Researcher: The target is a mannose-6-phosphate isomerase-like protein of the cupin superfamily, from Actinomycetes. Its sequence: MSGKYDHLFVTNFKECASDMVYEGDVAGQRLPPNLSEPLAAMRAADVASASTYITTSWVSQIDHEVEWVREHEHIYDEVLMFVGNDPNNQNDLGGEVYMTIEGEKHVFTTTTSVFIPAGTKHCPLGFHKVDRPFLFFAVALSGTGNYMP
The starting binder, a 65-residue minibinder: SDDDLSDEEREERRAFLRYLIREYRRLVAQFNNNPSAEEKAEIWEKIKAIVRQYQKESGEKSSFF

Computed backbone of the complex, before any changes:
Amino acid sequence: MSGKYDHLFVTNFKECASDMVYEGDVAGQRLPPNLSEPLAAMRAADVASASTYITTSWVSQIDHEVEWVREHEHIYDEVLMFVGNDPNNQNDLGGEVYMTIEGEKHVFTTTTSVFIPAGTKHCPLGFHKVDRPFLFFAVALSGTGNYMP
Amino acid sequence: SDDDLSDEEREERRAFLRYLIREYRRLVAQFNNNPSAEEKAEIWEKIKAIVRQYQKESGEKSSFF
Repeated sequence: MSGKYDHLFVTNFKECASDMVYEGDVAGQRLPPNLSEPLAAMRAADVASASTYITTSWVSQIDHEVEWVREHEHIYDEVLMFVGNDPNNQNDLGGEVYMTIEGEKHVFTTTTSVFIPAGTKHCPLGFHKVDRPFLFFAVALSGTGNYMP
Repeated sequence: SDDDLSDEEREERRAFLRYLIREYRRLVAQFNNNPSAEEKAEIWEKIKAIVRQYQKESGEKSSFF
């Protein structure tokens, strides 16, 4: 890349699950069969000046309930995004997601963003079913462009 | 473990975690306020220490998202 601003673009997303490991085993956290490997859409390792860490995954069709993410919390704020793939029905997610915040379960079937303040326990996160694939993004508002130091 | 703590000990732990979040935000603000390269490296080490302390005190293990 030879342009003045080429270094700001990430054009080949890399697998990033290894950034999410802290001391020992990520116990029992195998990806459900309907989840793609998480890819880094933006992070300081790829764009040095980036202050956020953004992950993306495809969520594929599945006709039964699947749990994906267990309960945890972060020192920074986070946004989770569930984005439907039908341009004629942009608010329709194509699946039914459950997401827990401080022990309270929330269920939605629409394109949805969730803001999670620092220190807020969140998840379990999973699906009752997924009729059509959709995109998932996680935006870690770390301020450093790192998920974990 | 969290199950072994009294209600008072749990509240003290939560208060300390809130303190660590405030310190994290302060250090990150300094990290992003055009420090010299040497200053940025020093701030980064402090950020790492705060995050490690937060993870230890919260009992948090690695997880997705």
Where do they meet?

Modeller: The binder lays two helices and a C-terminal tail on the target. Helix 1 faces target Ile75, Asp77, Ala118 and the Ser142-Thr144 loop. Helix 2 faces Glu73 and Pro149. The tail reaches target Tyr22, Arg70 and His72, ending among Met20, Trp68, Phe136 and Ala138. These structures are computed, and so is every gain, loss or tie we discuss; nothing has been measured, and real binding is unknown.

Researcher: What's the binding verdict on alanine in place of Asn33, proline in place of Phe64 and tyrosine in place of Phe65?

Modeller: Indifferent: no real change is predicted. Binder Asn33, in a loop, touches nothing before or after. In the tail, Phe64 packs against target Ala17, Met20 and Leu31, while Pro64 meets Met20 and Gln29. Tyr65 keeps most of Phe65's packing, probably because it is still aromatic. The parent sequence stays as it was.

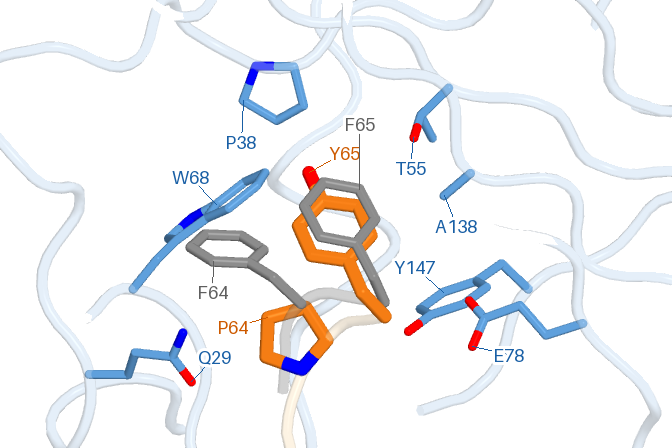
Tyrosine for Phe65 and proline for Phe64, near target Trp68, Ala138 and Gln29; old side chains are gray, new ones orange and target residues blue. These views use one predicted model apiece and draw its polar contacts as dashes; the description keeps to bonds found in a majority of the models.

Researcher: Does the design with glutamine in place of Leu17, asparagine in place of Ile47, glutamate in place of Lys56 and leucine in place of Phe65 strengthen how the binder holds the target?

Modeller: No, binding is predicted to get much weaker. Leu65 still packs on target Trp68 and Phe136 but leaves Met20, Thr55 and Ala138, and binder Gln55 loses Tyr22. The three helix positions have little or no contact either way. Losing the aromatic ring may contribute, though four changes came together. The parent sequence stands.

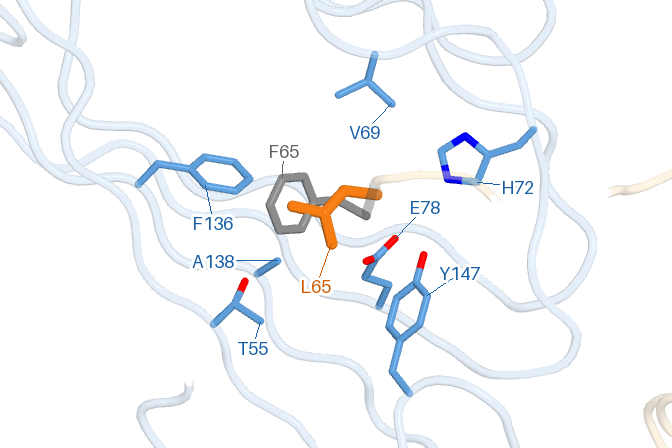
Leucine in place of Phe65, with target Thr55, Phe136 and Ala138 among the residues drawn.

Researcher: We are deciding which designs to keep. Should glycine in place of Gln55, lysine in place of Ser63 and arginine in place of Phe65 bind worse than the parent sequence?

Modeller: No, about the same, by prediction. That is surprising: Arg65 loses all of Phe65's steady contacts, and Gly55 gives up target Tyr22. Lys63 trades His72 and Tyr147 for Met148, and binder Ile47 gains Pro149. Those small gains don't clearly explain the tie. The parent sequence is unchanged.

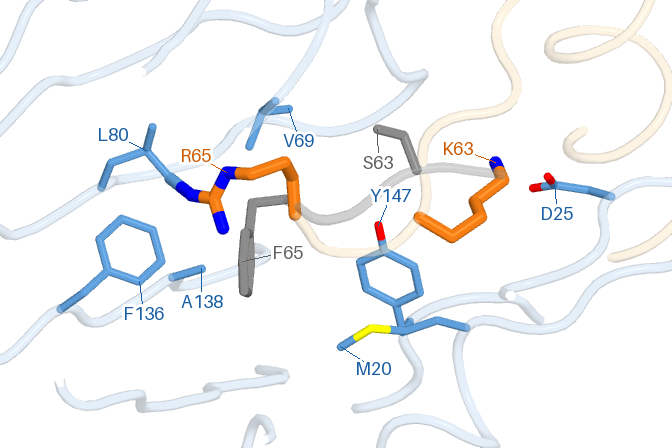
Arginine in place of Phe65 and lysine in place of Ser63, with target Met20, Phe136 and Ala138 drawn.

Researcher: Is the design with lysine in place of both Arg25 and Arg52, and histidine in place of Lys56, a stronger binder?

Modeller: No, it is expected to bind about as well. On helix 1, Arg25 forms a salt bridge with target Asp77; Lys25 keeps the positive charge but makes no steady contact. On helix 2, Lys52 only grazes target Glu23, and position 56 stays free of the target. The lost salt bridge may be worth little here. Nothing carries forward.

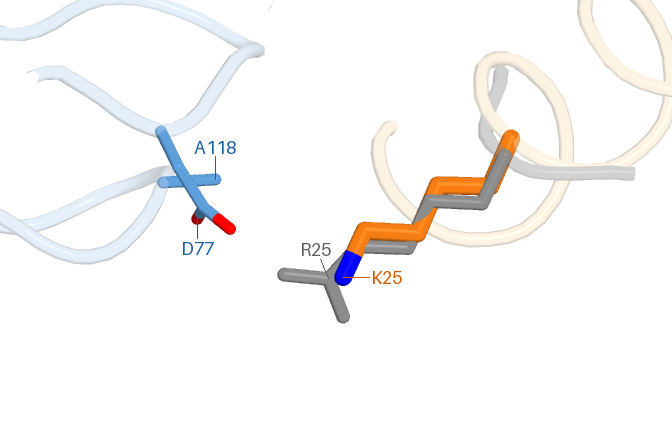
Lysine in place of Arg25, beside target Asp77 and Ala118.

Researcher: Tell me plainly whether leucine in place of Ile21, histidine in place of Tyr54 and tyrosine in place of Phe65 helps or harms.

Modeller: Harms, according to the prediction. Leu21 packs on target Ile75 and Ala118 just as Ile21 does. On helix 2, His54 still packs on Glu73, His74 and Ile75 but loses Tyr54's hydrogen bond to Glu73. Arg25's salt bridge with Asp77 goes too, while Tyr65 gains a hydrogen bond to Thr55. Fewer polar links to the target's acidic residues could explain the drop. The parent sequence remains the start.

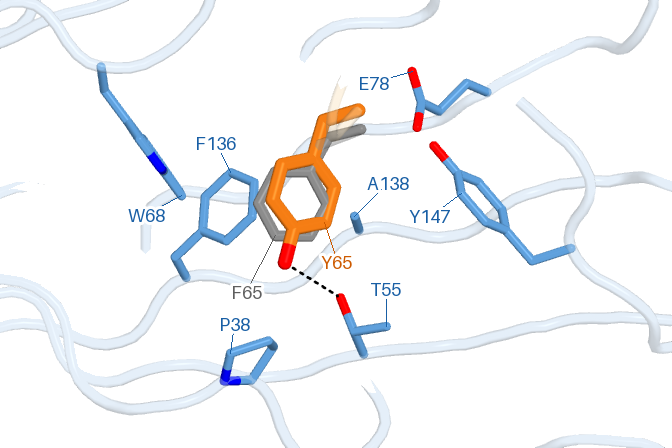
Tyrosine in place of Phe65, with target Thr55, Trp68 and Phe136 among the residues drawn.

Researcher: Which direction does affinity move with methionine in place of Lys48, serine in place of Gly59, proline in place of Phe64 and tyrosine in place of Phe65?

Modeller: Upward, by prediction, so all four changes carry forward. Helix 2's Met48 packs on target Met148, where Lys48 had packed on Pro149. Tyr65 keeps Met20, Trp68, Phe136 and Ala138; Pro64 touches the target only lightly, and Ser59 not at all. Helix 1's Arg14 gains a salt bridge with Glu73. Nonpolar Met48 plausibly suits its nonpolar neighbor, but the gain can't be assigned to one change.

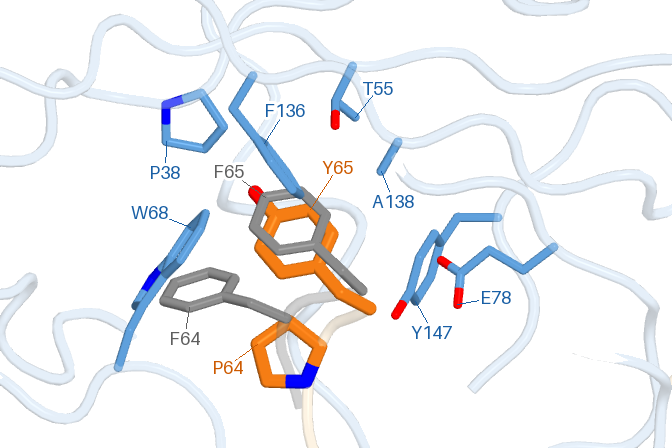
Tyrosine for Phe65 and proline for Phe64, with target Trp68, Phe136 and Ala138 among the residues drawn.

Researcher: From that new parent sequence, what's the verdict on tryptophan in place of Val28, phenylalanine in place of Trp44 and arginine in place of Gln55?

Modeller: Unfavorable: much weaker binding is predicted. Trp28 keeps Val28's packing on target Gly143 and Thr144 and adds a hydrogen bond to Ser142's backbone. Arg55 gains Tyr22. But Phe44 loses all of Trp44's packing on Thr144, Asn146 and Met148, and Arg14 and Phe31 lose their contacts. Those losses probably outweigh the gains. The parent sequence holds.

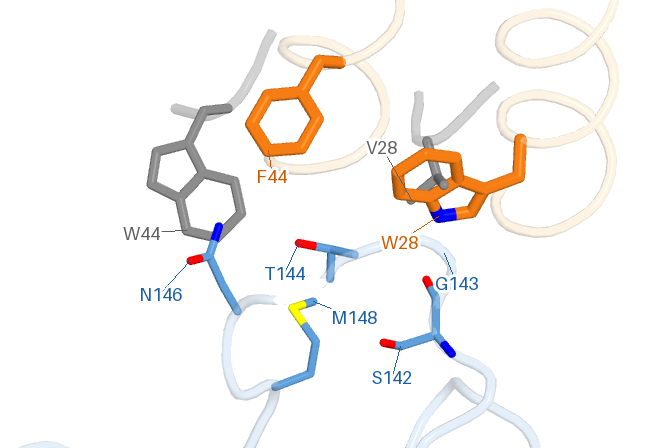
Tryptophan in place of Val28 and phenylalanine in place of Trp44, near target Ser142, Thr144 and Met148.

Researcher: Does methionine in place of Trp44, with arginine in place of Ser58 and proline in place of Lys61, strengthen the hold?

Modeller: No, binding is predicted to stay roughly where it was. Met44 keeps only target Thr144, and Arg14 loses its links to Glu73 and Gly119. In the loop after helix 2, Arg58 still packs on Glu73 and adds hydrogen bonds to the backbone of Glu73 and Pro149. Pro61 makes only slight contact, as Lys61 did. Arg58's new bonds may offset the losses. The parent sequence is kept.

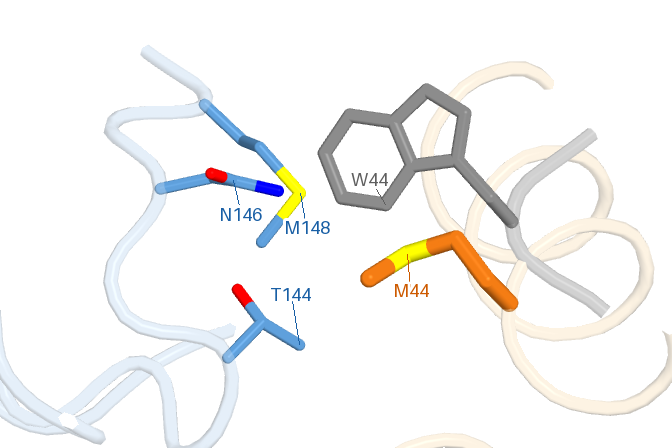
Methionine in place of Trp44, beside target Thr144, Asn146 and Met148.

Researcher: For our keep list, should threonine in place of Phe31 and tyrosine in place of both Ser62 and Ser63 bind worse than the parent sequence?

Modeller: Yes, far worse, by prediction. The model finds no reliable placement, so the new contacts can't be read. In the parent sequence, helix 1's Phe31 packs on target Thr144, Ser62 packs on Tyr22 with a backbone hydrogen bond to Arg70, and Ser63 packs on His72. Two much larger tail residues may be hard to accommodate there. None of this carries forward.

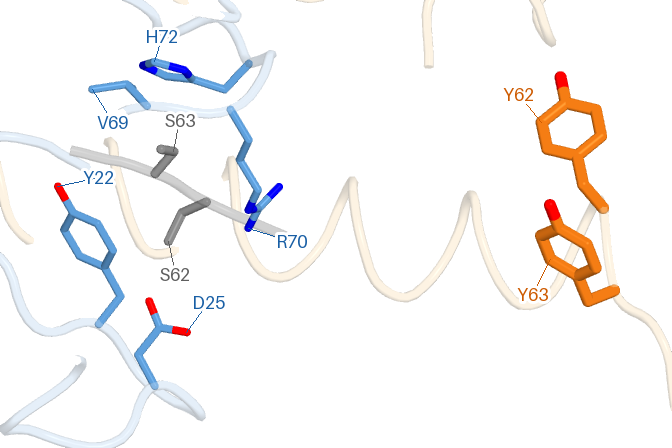
Tyrosine in place of Ser62 and Ser63, laid onto the earlier design's pose, near target Tyr22, Arg70 and His72.

Researcher: Is the design with lysine in place of Arg25 and Arg52, and tyrosine in place of Asn32, a stronger binder?

Modeller: No, it is predicted to be a weaker one. Tyr32, on helix 1, keeps Asn32's hydrogen bond to target Gly143's backbone and adds packing on Gly143 and Thr144. Yet neighboring Phe31 loses Thr144, and Lys25 barely reaches Asp77. The bulkier Tyr32 may displace Phe31's contact. The parent sequence is retained.

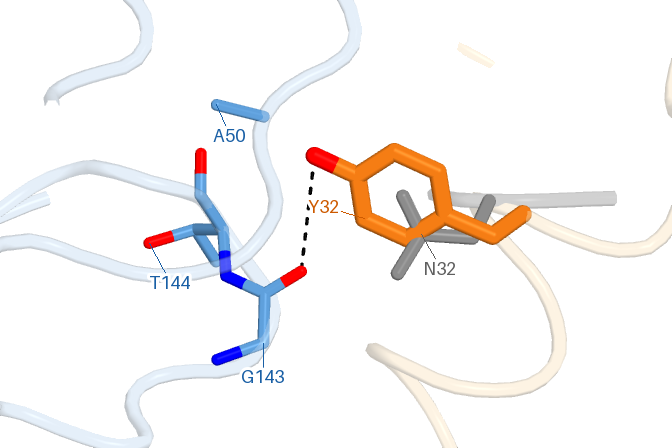
Tyrosine in place of Asn32, near target Ala50, Gly143 and Thr144.

Researcher: Tell me plainly: do lysine in place of Arg14 and of Val28, tyrosine in place of Ile21 and valine in place of Phe31 help or harm?

Modeller: They harm, and badly, in the prediction. All four sit on helix 1, and no dependable pose emerges. What is at stake is Arg14's salt bridge with target Glu73, Ile21's packing on Ile75 and Ala118, and the packing of Val28 and Phe31 around Thr144. Charged Lys28 is likely a poor replacement for nonpolar packing, but the four effects can't be separated. The parent sequence stays.

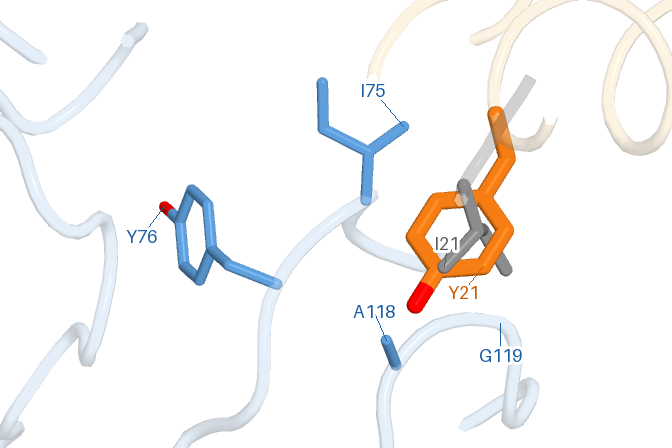
Tyrosine in place of Ile21, near target Ile75, Tyr76, Ala118 and Gly119.

Researcher: Which way does affinity go with asparagine in place of Arg14, serine in place of Asn32 and lysine in place of Ser58?

Modeller: Sharply downward, by prediction, again without a trustworthy pose. Arg14 had bridged target Glu73 and hydrogen-bonded Gly119's backbone; Asn32 had bonded to Gly143's backbone; Ser58 had packed on Glu73. Uncharged Asn14 cannot form that salt bridge, which may be part of the loss. We return to the parent sequence.

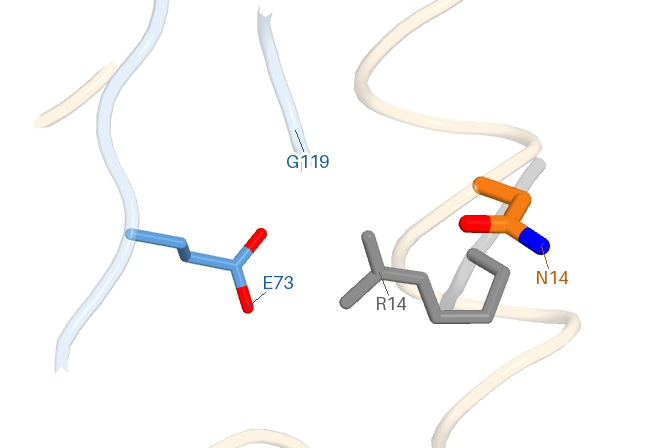
Asparagine in place of Arg14, laid onto the earlier design's pose, near target Glu73 and Gly119.

Researcher: What's the verdict on threonine in place of Ser36, leucine in place of Ile50, and phenylalanine restored in place of both Pro64 and Tyr65?

Modeller: Unfavorable: weaker binding is predicted. Phe64 and Phe65 both lose steady contact, giving up Tyr65's packing on target Met20, Trp68, Phe136 and Ala138. Arg14's links and Val28's hold on Thr144 also go. Positions 36 and 50 contribute little either way. The emptied tail pocket fits the drop, although phenylalanines did pack there in the starting design. Pro64 and Tyr65 stay.

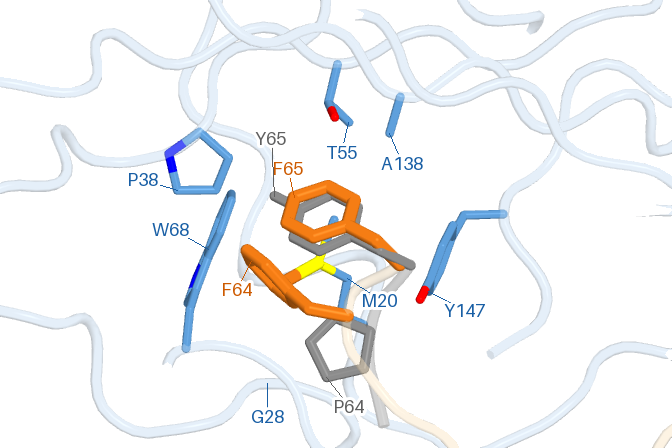
Phenylalanine in place of Tyr65 and Pro64, with target Met20, Trp68 and Ala138 among the residues drawn.

Researcher: Does valine in place of Arg14, methionine in place of Ile21, phenylalanine in place of Val28 and glutamine in place of Met48 strengthen the hold?

Modeller: No, it is predicted to become much weaker, with no clear pose to inspect. The design replaces Arg14's charge, Ile21's packing on target Ile75 and Ala118, Val28's on Gly143 and Thr144, and Met48's on Met148. Val14 cannot form a salt bridge with Glu73, a likely cost, but not one isolated here. The parent sequence stands.

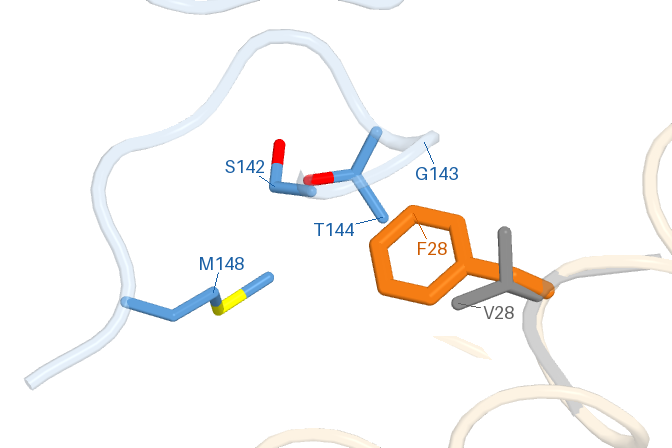
Phenylalanine in place of Val28, laid onto the earlier design's pose, near target Ser142, Gly143, Thr144 and Met148.

Researcher: Should we expect phenylalanine in place of Ile21, arginine in place of Tyr24 and aspartate in place of Ser62 to bind worse than the parent sequence?

Modeller: Yes, far worse, by prediction. Contacts alone don't make that obvious. Phe21 keeps target Ile75 and Ala118 and adds Gly119; Arg24 keeps its hydrogen bond to Ser142's backbone and adds Pro149's. Asp62 still packs on Tyr22 but loses the backbone bond to Arg70, and Arg14 loses both its links. Those lost polar contacts may matter. No change is adopted.

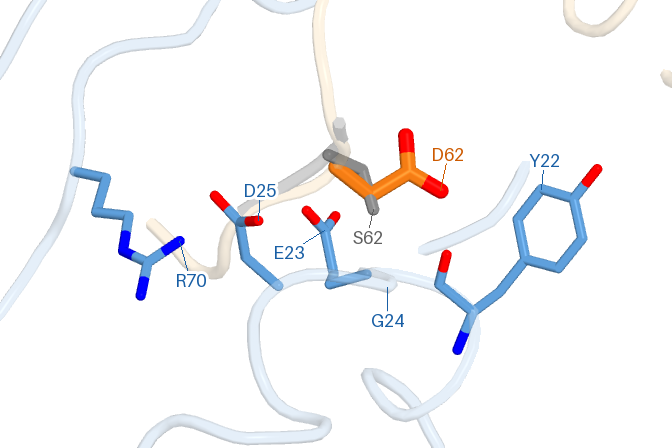
Aspartate in place of Ser62, with target Tyr22, Asp25 and Arg70 among the residues drawn.

Researcher: Is the design with tyrosine in place of Ile47, proline in place of Val51 and glycine in place of Ser62 a stronger binder?

Modeller: No, a much weaker one is predicted, and its pose is unreliable. Ile47 had only light contact, Val51 packed on target Pro149, and Ser62 packed on Tyr22. Proline within helix 2 probably disturbs the helix, since it lacks the backbone hydrogen that helices use. The parent sequence continues.

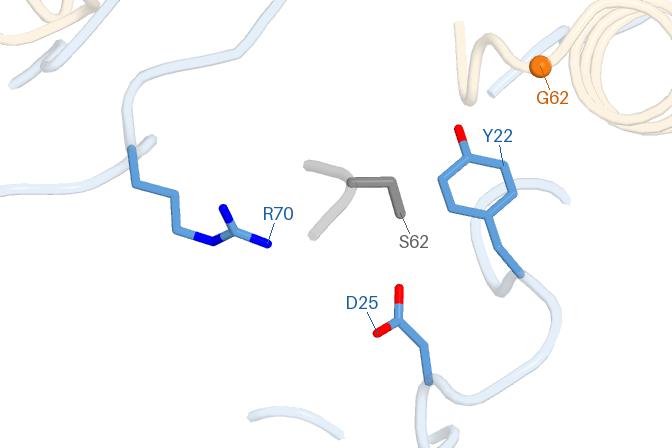
Glycine in place of Ser62, laid onto the earlier design's pose, near target Tyr22, Asp25 and Arg70.

Researcher: Plainly, does glutamate in place of Arg14, valine in place of Ile21 and leucine in place of Val51 help or harm?

Modeller: It harms severely, by prediction. Glu14 has no steady contact; its negative charge would likely be repelled by target Glu73. The smaller Val21 keeps Ile75 but loses Ala118. Leu51 swaps Pro149 for Met148, and Val28 loses Thr144. The parent sequence is still unchanged.

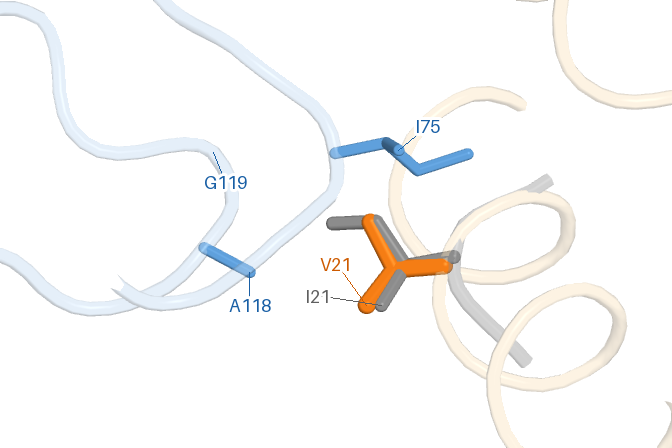
Valine in place of Ile21, near target Ile75, Ala118 and Gly119.

Researcher: Which direction does affinity move with isoleucine in place of Arg14 and Leu20, arginine in place of Ile21 and leucine in place of Tyr54?

Modeller: Steeply downward, the model predicts. Ile14 makes no steady contact, and Arg21 merely brushes target Ile75 and Ala118. Leu54 keeps Ile75 but loses Glu73 and His74; Ile20 is as marginal as Leu20. Arg25 and Ser58 lose contacts as well. Putting charge at 21 and removing polar groups at 14 and 54 likely mismatches this surface. The parent sequence remains.

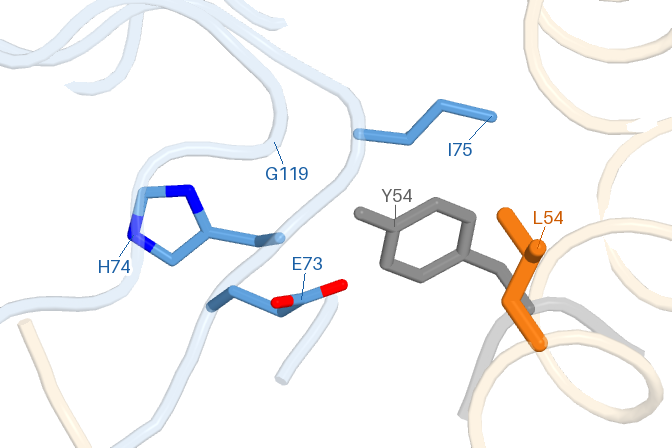
Leucine in place of Tyr54, near target Glu73, His74, Ile75 and Gly119.

Researcher: What's the verdict on isoleucine in place of Gln55, threonine in place of Glu60 and proline in place of Ser62?

Modeller: Favorable: stronger binding is predicted, and all three changes are adopted. Ile55 packs on target Tyr22 and Pro149, where Gln55 barely met Pro149. Thr60 gains His72. Pro62 keeps Tyr22 and the backbone bond to Arg70 while adding Pro149. Nearby, Ser63 gains a backbone bond to His72 and Pro64 packs on Met20. More nonpolar contact around Tyr22 and Pro149 may explain the gain, shared among the three.

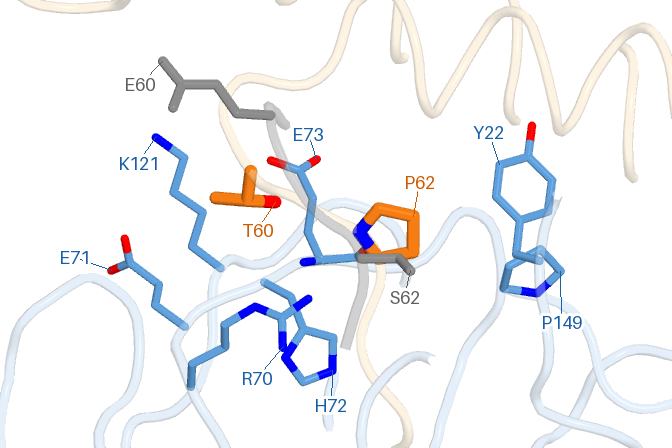
Proline in place of Ser62 and threonine in place of Glu60, with target Tyr22, Arg70, His72 and Pro149 among the residues drawn.

Researcher: Which design finishes best?

Modeller: This last one, predicted to bind far better than the start. It combines Met48, Ile55, Ser59, Thr60, Pro62, Pro64 and Tyr65: SDDDLSDEEREERRAFLRYLIREYRRLVAQFNNNPSAEEKAEIWEKIMAIVRQYIKESSTKPSPY

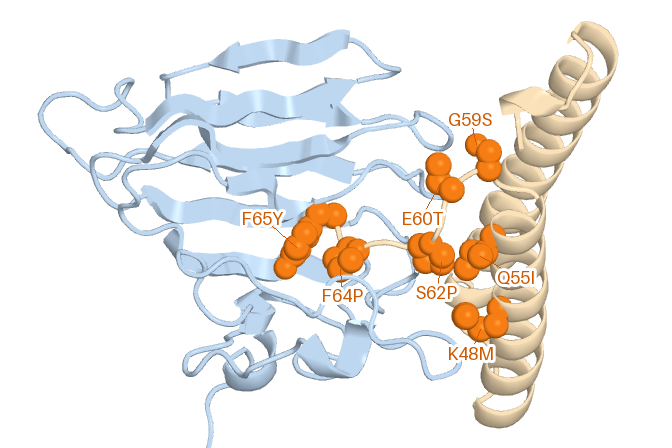
The whole final complex, with the target pale blue, the binder pale orange and side chains that differ from the start as orange spheres.

Researcher: So what does this target want from a binder?

Modeller: On helix 1, the predictions favor Arg14 facing target Glu73, and a nonpolar residue at 21, best as isoleucine, against Ile75 and Ala118. Every replacement at 14 came in a far weaker design, though always alongside other changes, and one design lost Arg14's contacts without weakening. Keep Val28 and Phe31 near Thr144, and Asn32 on Gly143's backbone. Arg25 looks more tolerant of lysine.

On helix 2, they favor Tyr54 for packing plus a hydrogen bond to Glu73, and nonpolar side chains at 48, 51 and 55 toward Met148, Pro149 and Tyr22. Trp44 packs well, but methionine was tolerated in one combination.

In the tail, Pro62 and Tyr65 belong to the best design. An aromatic at 65 suits the pocket of Met20, Trp68, Phe136 and Ala138, though the arginine tie keeps that lesson tentative. Avoid negative charge at 14, charge at 21, proline at 51, and tyrosine, aspartate or glycine at 62. Because changes were grouped, treat these as predicted preferences rather than proven rules.